The starting design is a 64-residue helical minibinder that lays its second and third helices, and the loop between them, against a mostly helical patch of its target, a PARP-type domain-containing protein from Lentisphaerota.

Target sequence: MKKGKSPKTVQEKACAKPECTKAAPVCDKESNLKKLAKSGKVESFVKKNKGNWDHQSWLVFCSEISVGGYEPIDFDKVGLMLEEQKAKFLGQI

Starting binder: SNPEEEAILRRLIEINERVGDELEARGSKKAKQFKNIVRLAKEATQIETIKKIIAILRKILAAQ

This is the structural model for those sequences.
């Protein structure tokens, strides 16, 4: 009489690990966003632009990361990540 | 000349929008990615930005 599986402890890791079989699009987007955050590309973009970029540069950046292995990804959250990095960058100078 | 080049690039965006619809109709797994990037291209106002994004769209098609 076993539930087969299921220690509820595994449940909380549903989207944190390879269990992306449930809300796959959300897990993929979260995984890709975390991968982008670790890659240093966001920090490099902000530093290269000295904390100030126009919409055109952002459009190209989003397009580039899409083909660079970060798709699917939520572009709105990429924008938030860039703004957060901008605040950190400006605090350092 | 710049208005003529811009008009050509805007027409290319329209063509790629139809390509995205075709990919979706065929059930391509790349359709959503492609259409999202087309939407980014529609927001661009500089010729150079449009050119860069169109080149990216071509890469996606070539990888199919």
């Amino acid at each position: 009489m076993k539930k087969g599986k299921s220690p509820k402890t595994v449940q909380e890791k549903a989207c944190a690990k390879p269990e992306c079989t449930k809300a796959a699009p959300v897990c993929d987007k979260e995984s890709n966003l975390k991968k982008l955050a670790k890659s240093g590309k966001v920090e490099s973009f902000v530093k290269k632009n000295k904390g100030n970029w126009d919409h055109q540069s952002w459009l190209v950046f989003c397009s580039e990361i899409s083909v660079g292995g970060y798709e699917p990804i939520d572009f709105d959250k990429v924008g938030l990540m860039l703004e957060e990095q901008k605040a950190k960058f400006l605090g350092q100078i | 000349s710049n208005p003529e080049e811009e008009a050509i690039l805007r027409r290319l965006i329209e063509i790629n929008e139809r390509v995205g619809d075709e990919l979706e109709a065929r059930g391509s797994k790349k359709a959503k990615q492609f259409k999202n990037i087309v939407r980014l291209a529609k927001e661009a106002t500089q010729i150079e930005t449009i050119k860069k994004i169109i080149a990216i769209l071509r890469k996606i098609l070539a990888a199919q």

Every structure and binding outcome here comes from computed prediction, not measurement.

At the centre, binder residues I37, L40, I53 and I56 cover a surface formed by target L59, C62, S63, E64, S66 and V67. At one end, binder T45, Q46 and T49 hydrogen-bond to target Q56, and binder E43 to target H55. At the other, binder Q33 hydrogen-bonds to the backbone of target S66. Each variant alters the running best, which at first is this design.

The first variant combines Q46H in the loop with K52W in helix 3. Binder Q46 rests against target Q56 and hydrogen-bonds to it through the backbone, while K52 lies on target V60. Owing to these changes, the complex is predicted to weaken greatly. No reliable bound arrangement emerges. The bulky tryptophan may fit poorly, or histidine may disturb the loop, but their effects cannot be separated.

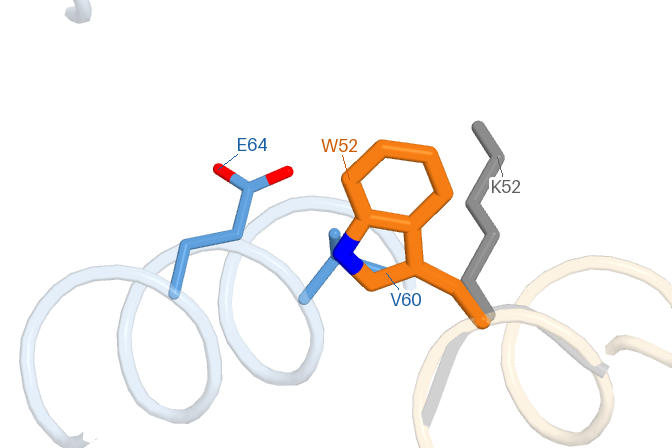
K52W is overlaid on the earlier pose near target V60 and E64, with the old side chain gray, the new one orange and target residues blue. Each close-up shows one of several predicted models, with close polar atoms joined by dashes; the discussion ignores those that don't recur across predictions.

Next come N36S in helix 2 and A44E in the loop. Binder N36 only grazes target E71 and F75, as A44 does target Q56 and L59. With this pair, the modelled binder holds the target far more loosely. It cannot be placed with confidence, so no contacts explain the loss. Light contact evidently does not guarantee freedom to change a residue.

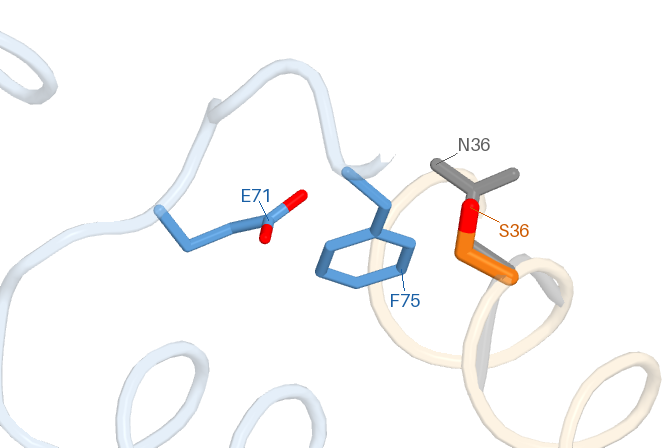
N36S is overlaid on the earlier pose beside target E71 and F75.

N36Y alone puts an aromatic ring in place of that same asparagine at the fringe of target E71 and F75. The prediction is that this weakens binding sharply. The binder finds no dependable placement, perhaps because the larger ring is hard to accommodate among its present neighbours.

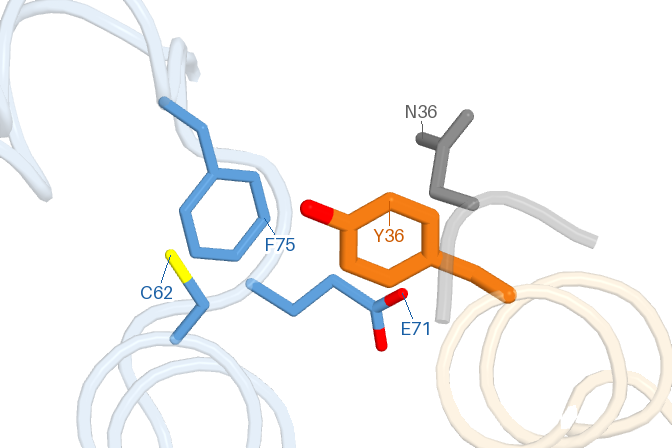
N36Y is shown with target C62, E71 and F75.

Q33Y replaces the helix 2 glutamine that bonds to the backbone of target S66 and leans on target E71. Once it is introduced, the design becomes a weaker binder in the model. Tyrosine still touches target E71, but the hydrogen bond is gone. The flexible amide probably reaches a backbone partner that the rigid ring cannot.

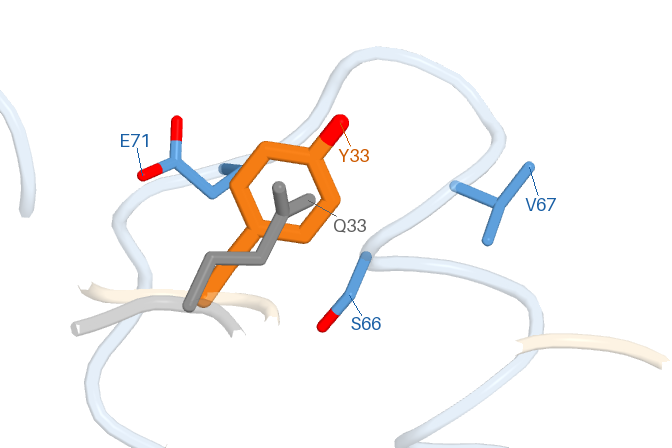
Q33Y is shown with target S66, V67 and E71.

A44R lengthens the loop alanine that skims target Q56 and L59. One would expect this variant to bind far more weakly than the running best. Its position on the target is uncertain. Both long, charged replacements tried here accompany large losses, which suggests a need for a small residue, although only arginine is tested alone.

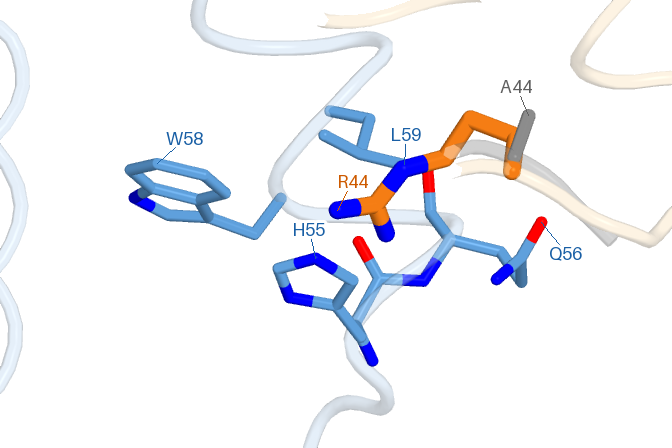
A44R is overlaid on the earlier pose near target H55, Q56, W58 and L59.

Q33R and I37H come together in helix 2, where Q33 contacts target S66 and E71 and I37 sits against target S63 and S66. In this variant, predicted recognition of the target is much poorer. No trustworthy complex is obtained. Losing the amide's hydrogen bond, replacing a branched hydrocarbon with a polar ring, or both could be responsible.

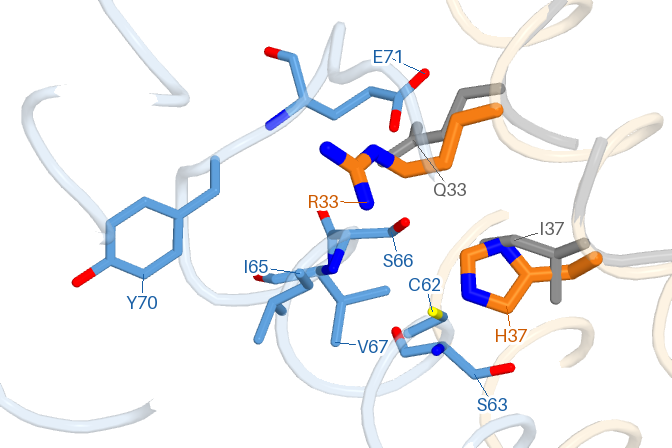
Q33R and I37H are overlaid on the earlier pose near target residues including S63, S66, V67 and E71.

N36Y now appears with L40N, one turn along helix 2. Binder N36 scarcely reaches target E71 and F75, whereas L40 covers target L59, C62, S63 and F75. Owing to the pair, the modelled complex strengthens, and both changes are carried forward. Y36 lies against target C62, S66 and F75, while N40 touches target L59 and hydrogen-bonds to target S63. Since N36Y alone is harmful, its effect depends on position 40. Plausibly, asparagine vacates surface around target C62 and F75 for the ring while giving the serine hydroxyl a polar partner.

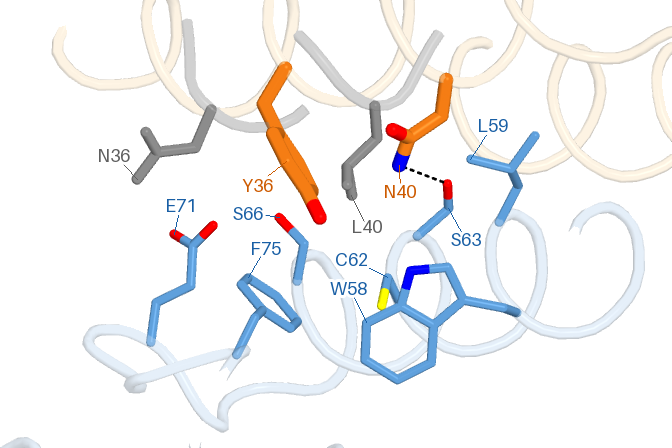
L40N and N36Y are shown with target residues including L59, C62, S63, S66 and F75.

R58D reverses a charge in helix 3, at a position with no persistent target contact. With this change, the binder is predicted to hold the target more tightly, and it becomes the running best. D58 also stays clear of the target, and binder Q33 stops leaning on target E71. The contacts do not explain the gain, though a shift in overall charge might contribute.

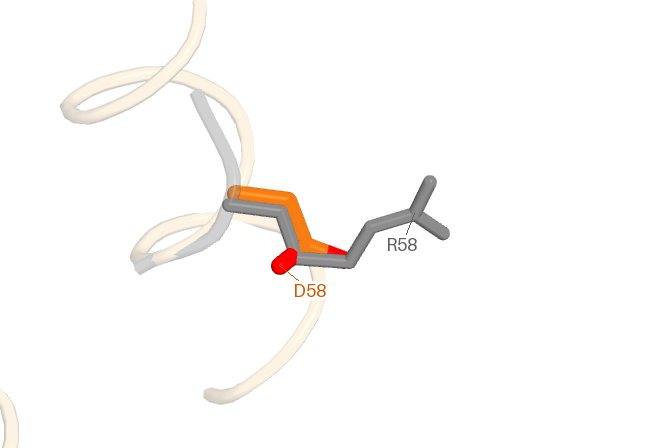
R58D is shown with no target residue close enough to draw.

The next variant carries A7I and L23M in helix 1 and K32R in helix 2. None of the old residues steadily touches the target. The computed result is stronger binding, so all three are kept. The new residues make no lasting contact either. An effect on the binder's own fold is possible, but no single change can take the credit.

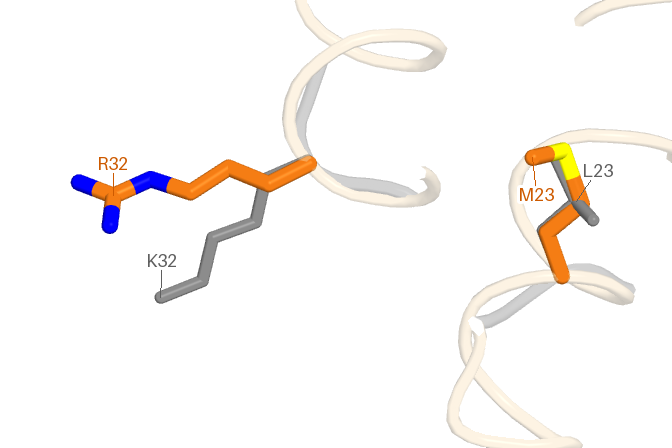
K32R and L23M are shown with no target residue close enough to draw.

N40M and E43K alter helix 2, where N40 hydrogen-bonds to target S63, E43 bonds to and rests on target H55, and both touch target L59. Once these are introduced, the design is expected to be a far weaker binder. It has no reliable docking position. Methionine cannot reproduce the amide's hydrogen bonding, and lysine reverses the charge facing the histidine, so either could be costly.

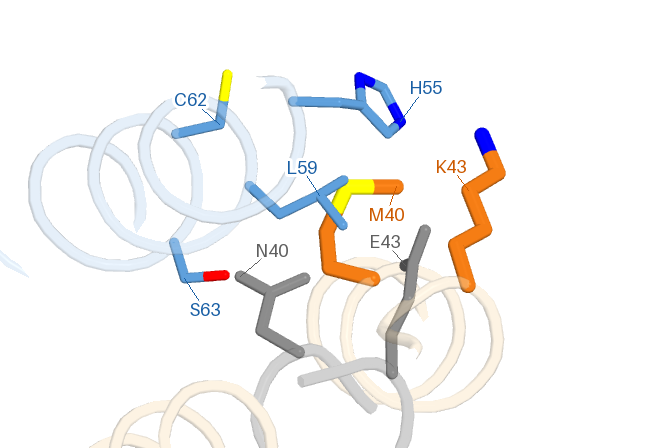
N40M and E43K are shown with target H55, L59, C62 and S63.

E43I replaces the same glutamate beside target H55 and L59, while I60W enlarges a helix 3 residue lying on target V67. One would expect much weaker binding than with the running best. I43 loses steady contact, W60 still meets target V67, and the binder shifts. Binder F34 now reaches target S66 and V67, and I37 reaches target C62, but Q33, Y36 and I37 all lose their hold on target S66. Removing an anchor at one end while adding bulk at the other may unseat the helices.

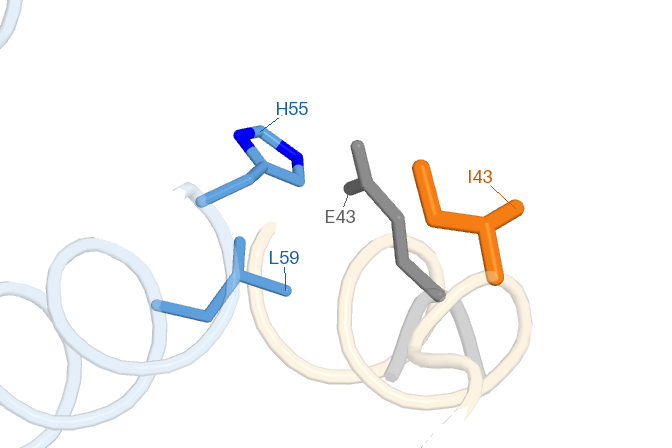
E43I is shown with target H55 and L59.

Y36W enlarges the helix 2 ring that covers target C62, S66 and F75. In this variant, computed recognition is far poorer. Tryptophan keeps target C62 and F75 but misses S66, suggesting that the ring's shape matters and that aromatic character alone is insufficient.

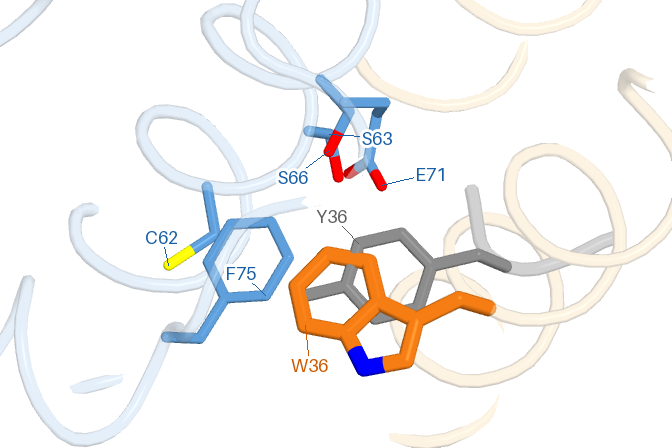
Y36W is shown with target C62, S63, S66, E71 and F75.

N40L restores leucine where asparagine touches target L59 and bonds to target S63. Owing to this change, the predicted complex weakens greatly. Leucine contacts target L59, C62 and S63 without the hydrogen bond. Binder Y36 also slips off target S66, and E43 no longer rests against target H55. As with N36Y alone, tyrosine and leucine seem to compete for neighbouring space.

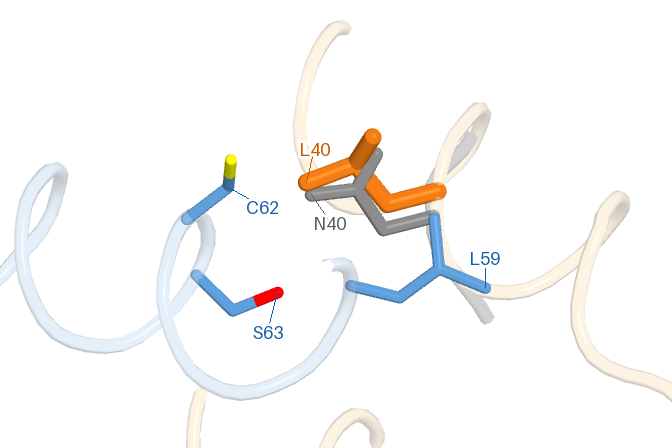
N40L is shown with target L59, C62 and S63.

Y36N with N40L restores both starting residues, removing the ring from target C62, S66 and F75 and the amide from target L59 and S63. For this pair, predicted binding is about the same as for the running best, which stays in place. L40 again spans target L59, C62, S63 and F75, while N36 only brushes F75. Binder T49 gains contact with target L59, and E43 loses its packing against target H55. Positions 36 and 40 thus appear to offer alternative ways of covering one patch, and the earlier advantage of Y36 with N40 is not evident in this background.

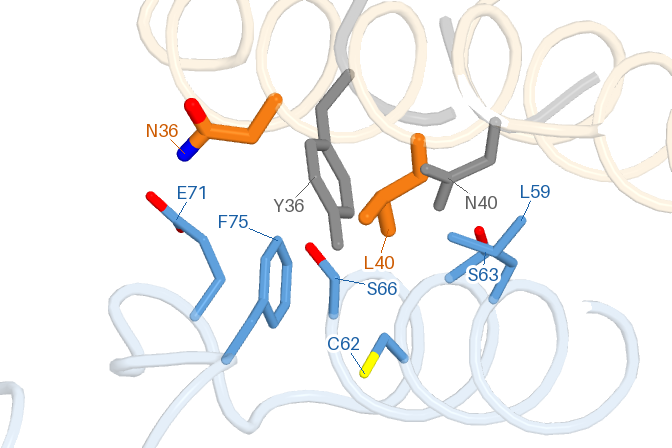
N40L and Y36N are shown with target L59, C62, S63, S66, E71 and F75.

Another variant combines Y36W, N40M and I60V. Beforehand, Y36 covers target C62, S66 and F75, N40 engages target L59 and S63, and I60 meets target V67. The prediction is a large loss of binding. W36 and V60 keep their predecessors' partners, but M40 touches only target L59, and binder I37 also leaves target S63. Poorer engagement of that serine may matter, though Y36W is already damaging alone.

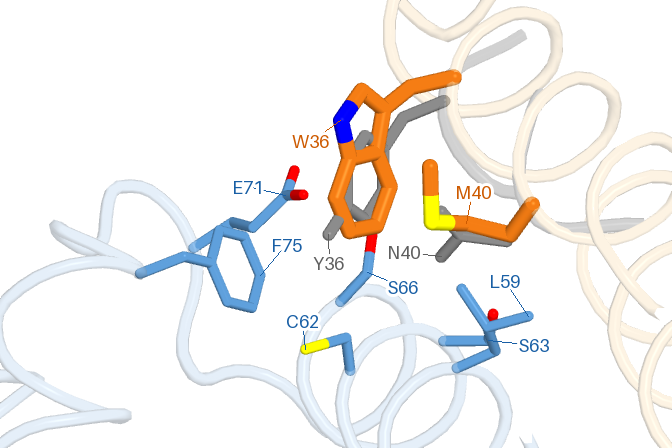
Y36W and N40M are shown with target L59, C62, S63, S66, E71 and F75.

E43Y is paired with I53T. Binder E43 engages target H55 and L59, and I53, in helix 3, lies across target L59 and V60. Once both are introduced, the modelled design becomes a much weaker binder. No convincing placement remains. The cause could be the loss of the carboxylate beside the histidine, or a smaller, polar threonine facing hydrophobic side chains.

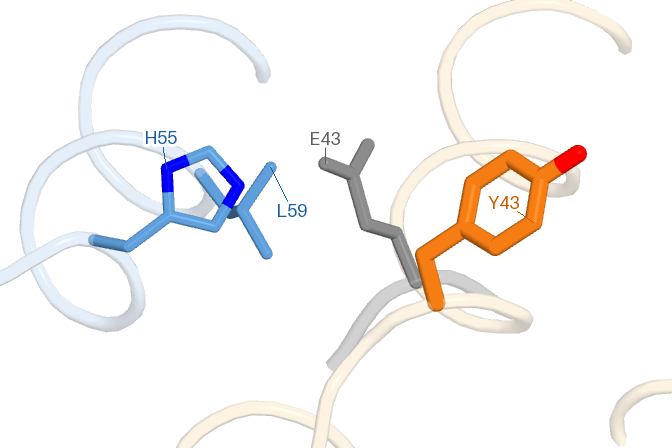
E43Y is overlaid on the earlier pose beside target H55 and L59.

K52W alone replaces the helix 3 lysine resting on target V60. One would expect this variant to bind far more weakly than the running best. Tryptophan contacts target L59 and C62 instead, and the binder shifts, losing the packing of Y36 against target S66 and of E43 against target H55. The broad ring probably cannot occupy the slender lysine's place, which also fits its earlier pairing with Q46H.

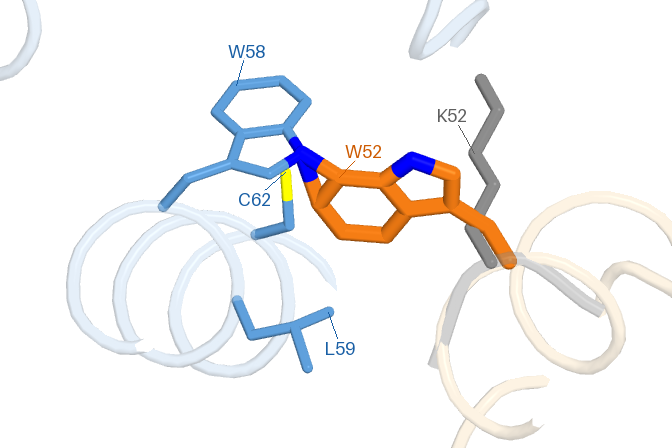
K52W is shown near target W58, L59 and C62, with the old binder overlaid on the new pose.

The best design overall carries A7I, L23M, K32R, N36Y, L40N and R58D. It is predicted to bind far better than the start, with a confidently modelled interface.

Final binder: SNPEEEIILRRLIEINERVGDEMEARGSKKARQFKYIVRNAKEATQIETIKKIIAILDKILAAQ

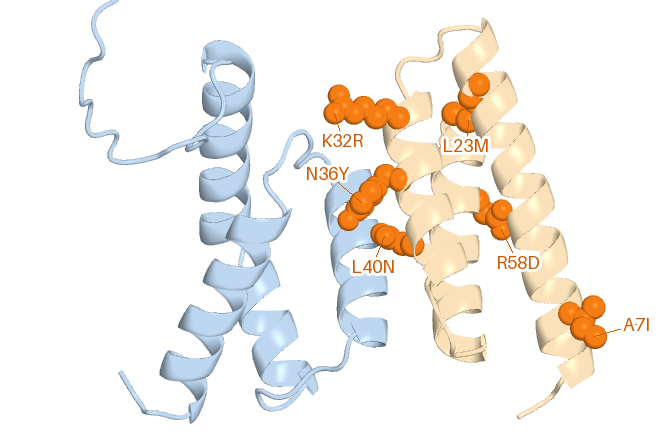
The final complex shows the target in pale blue and the binder in pale orange, with side chains that differ from the start as orange spheres.

For this target, the predictions favor a largely hydrophobic centre between polar anchors. Binder I37, I53, I56 and I60, together with the slender K52, cover the target helix from L59 to V67. At the ends, they favor keeping glutamine at binder position 33 for the backbone of target S66, glutamate at 43 for target H55, and the T45 and Q46 loop for target Q56. Among these anchors, only Q33 is tested alone.

Binder positions 36 and 40 are best chosen together. Tyrosine at 36 covers target C62, S66 and F75 when asparagine at 40 bonds to target S63, and N36 with L40 is a comparable alternative in the final background. Away from the interface, the predictions favor D58 and the group I7, M23 and R32, for reasons the contacts do not reveal. They disfavor Y36 beside L40, tryptophan at 36 or 52, tyrosine at 33, and arginine in place of the small alanine at 44.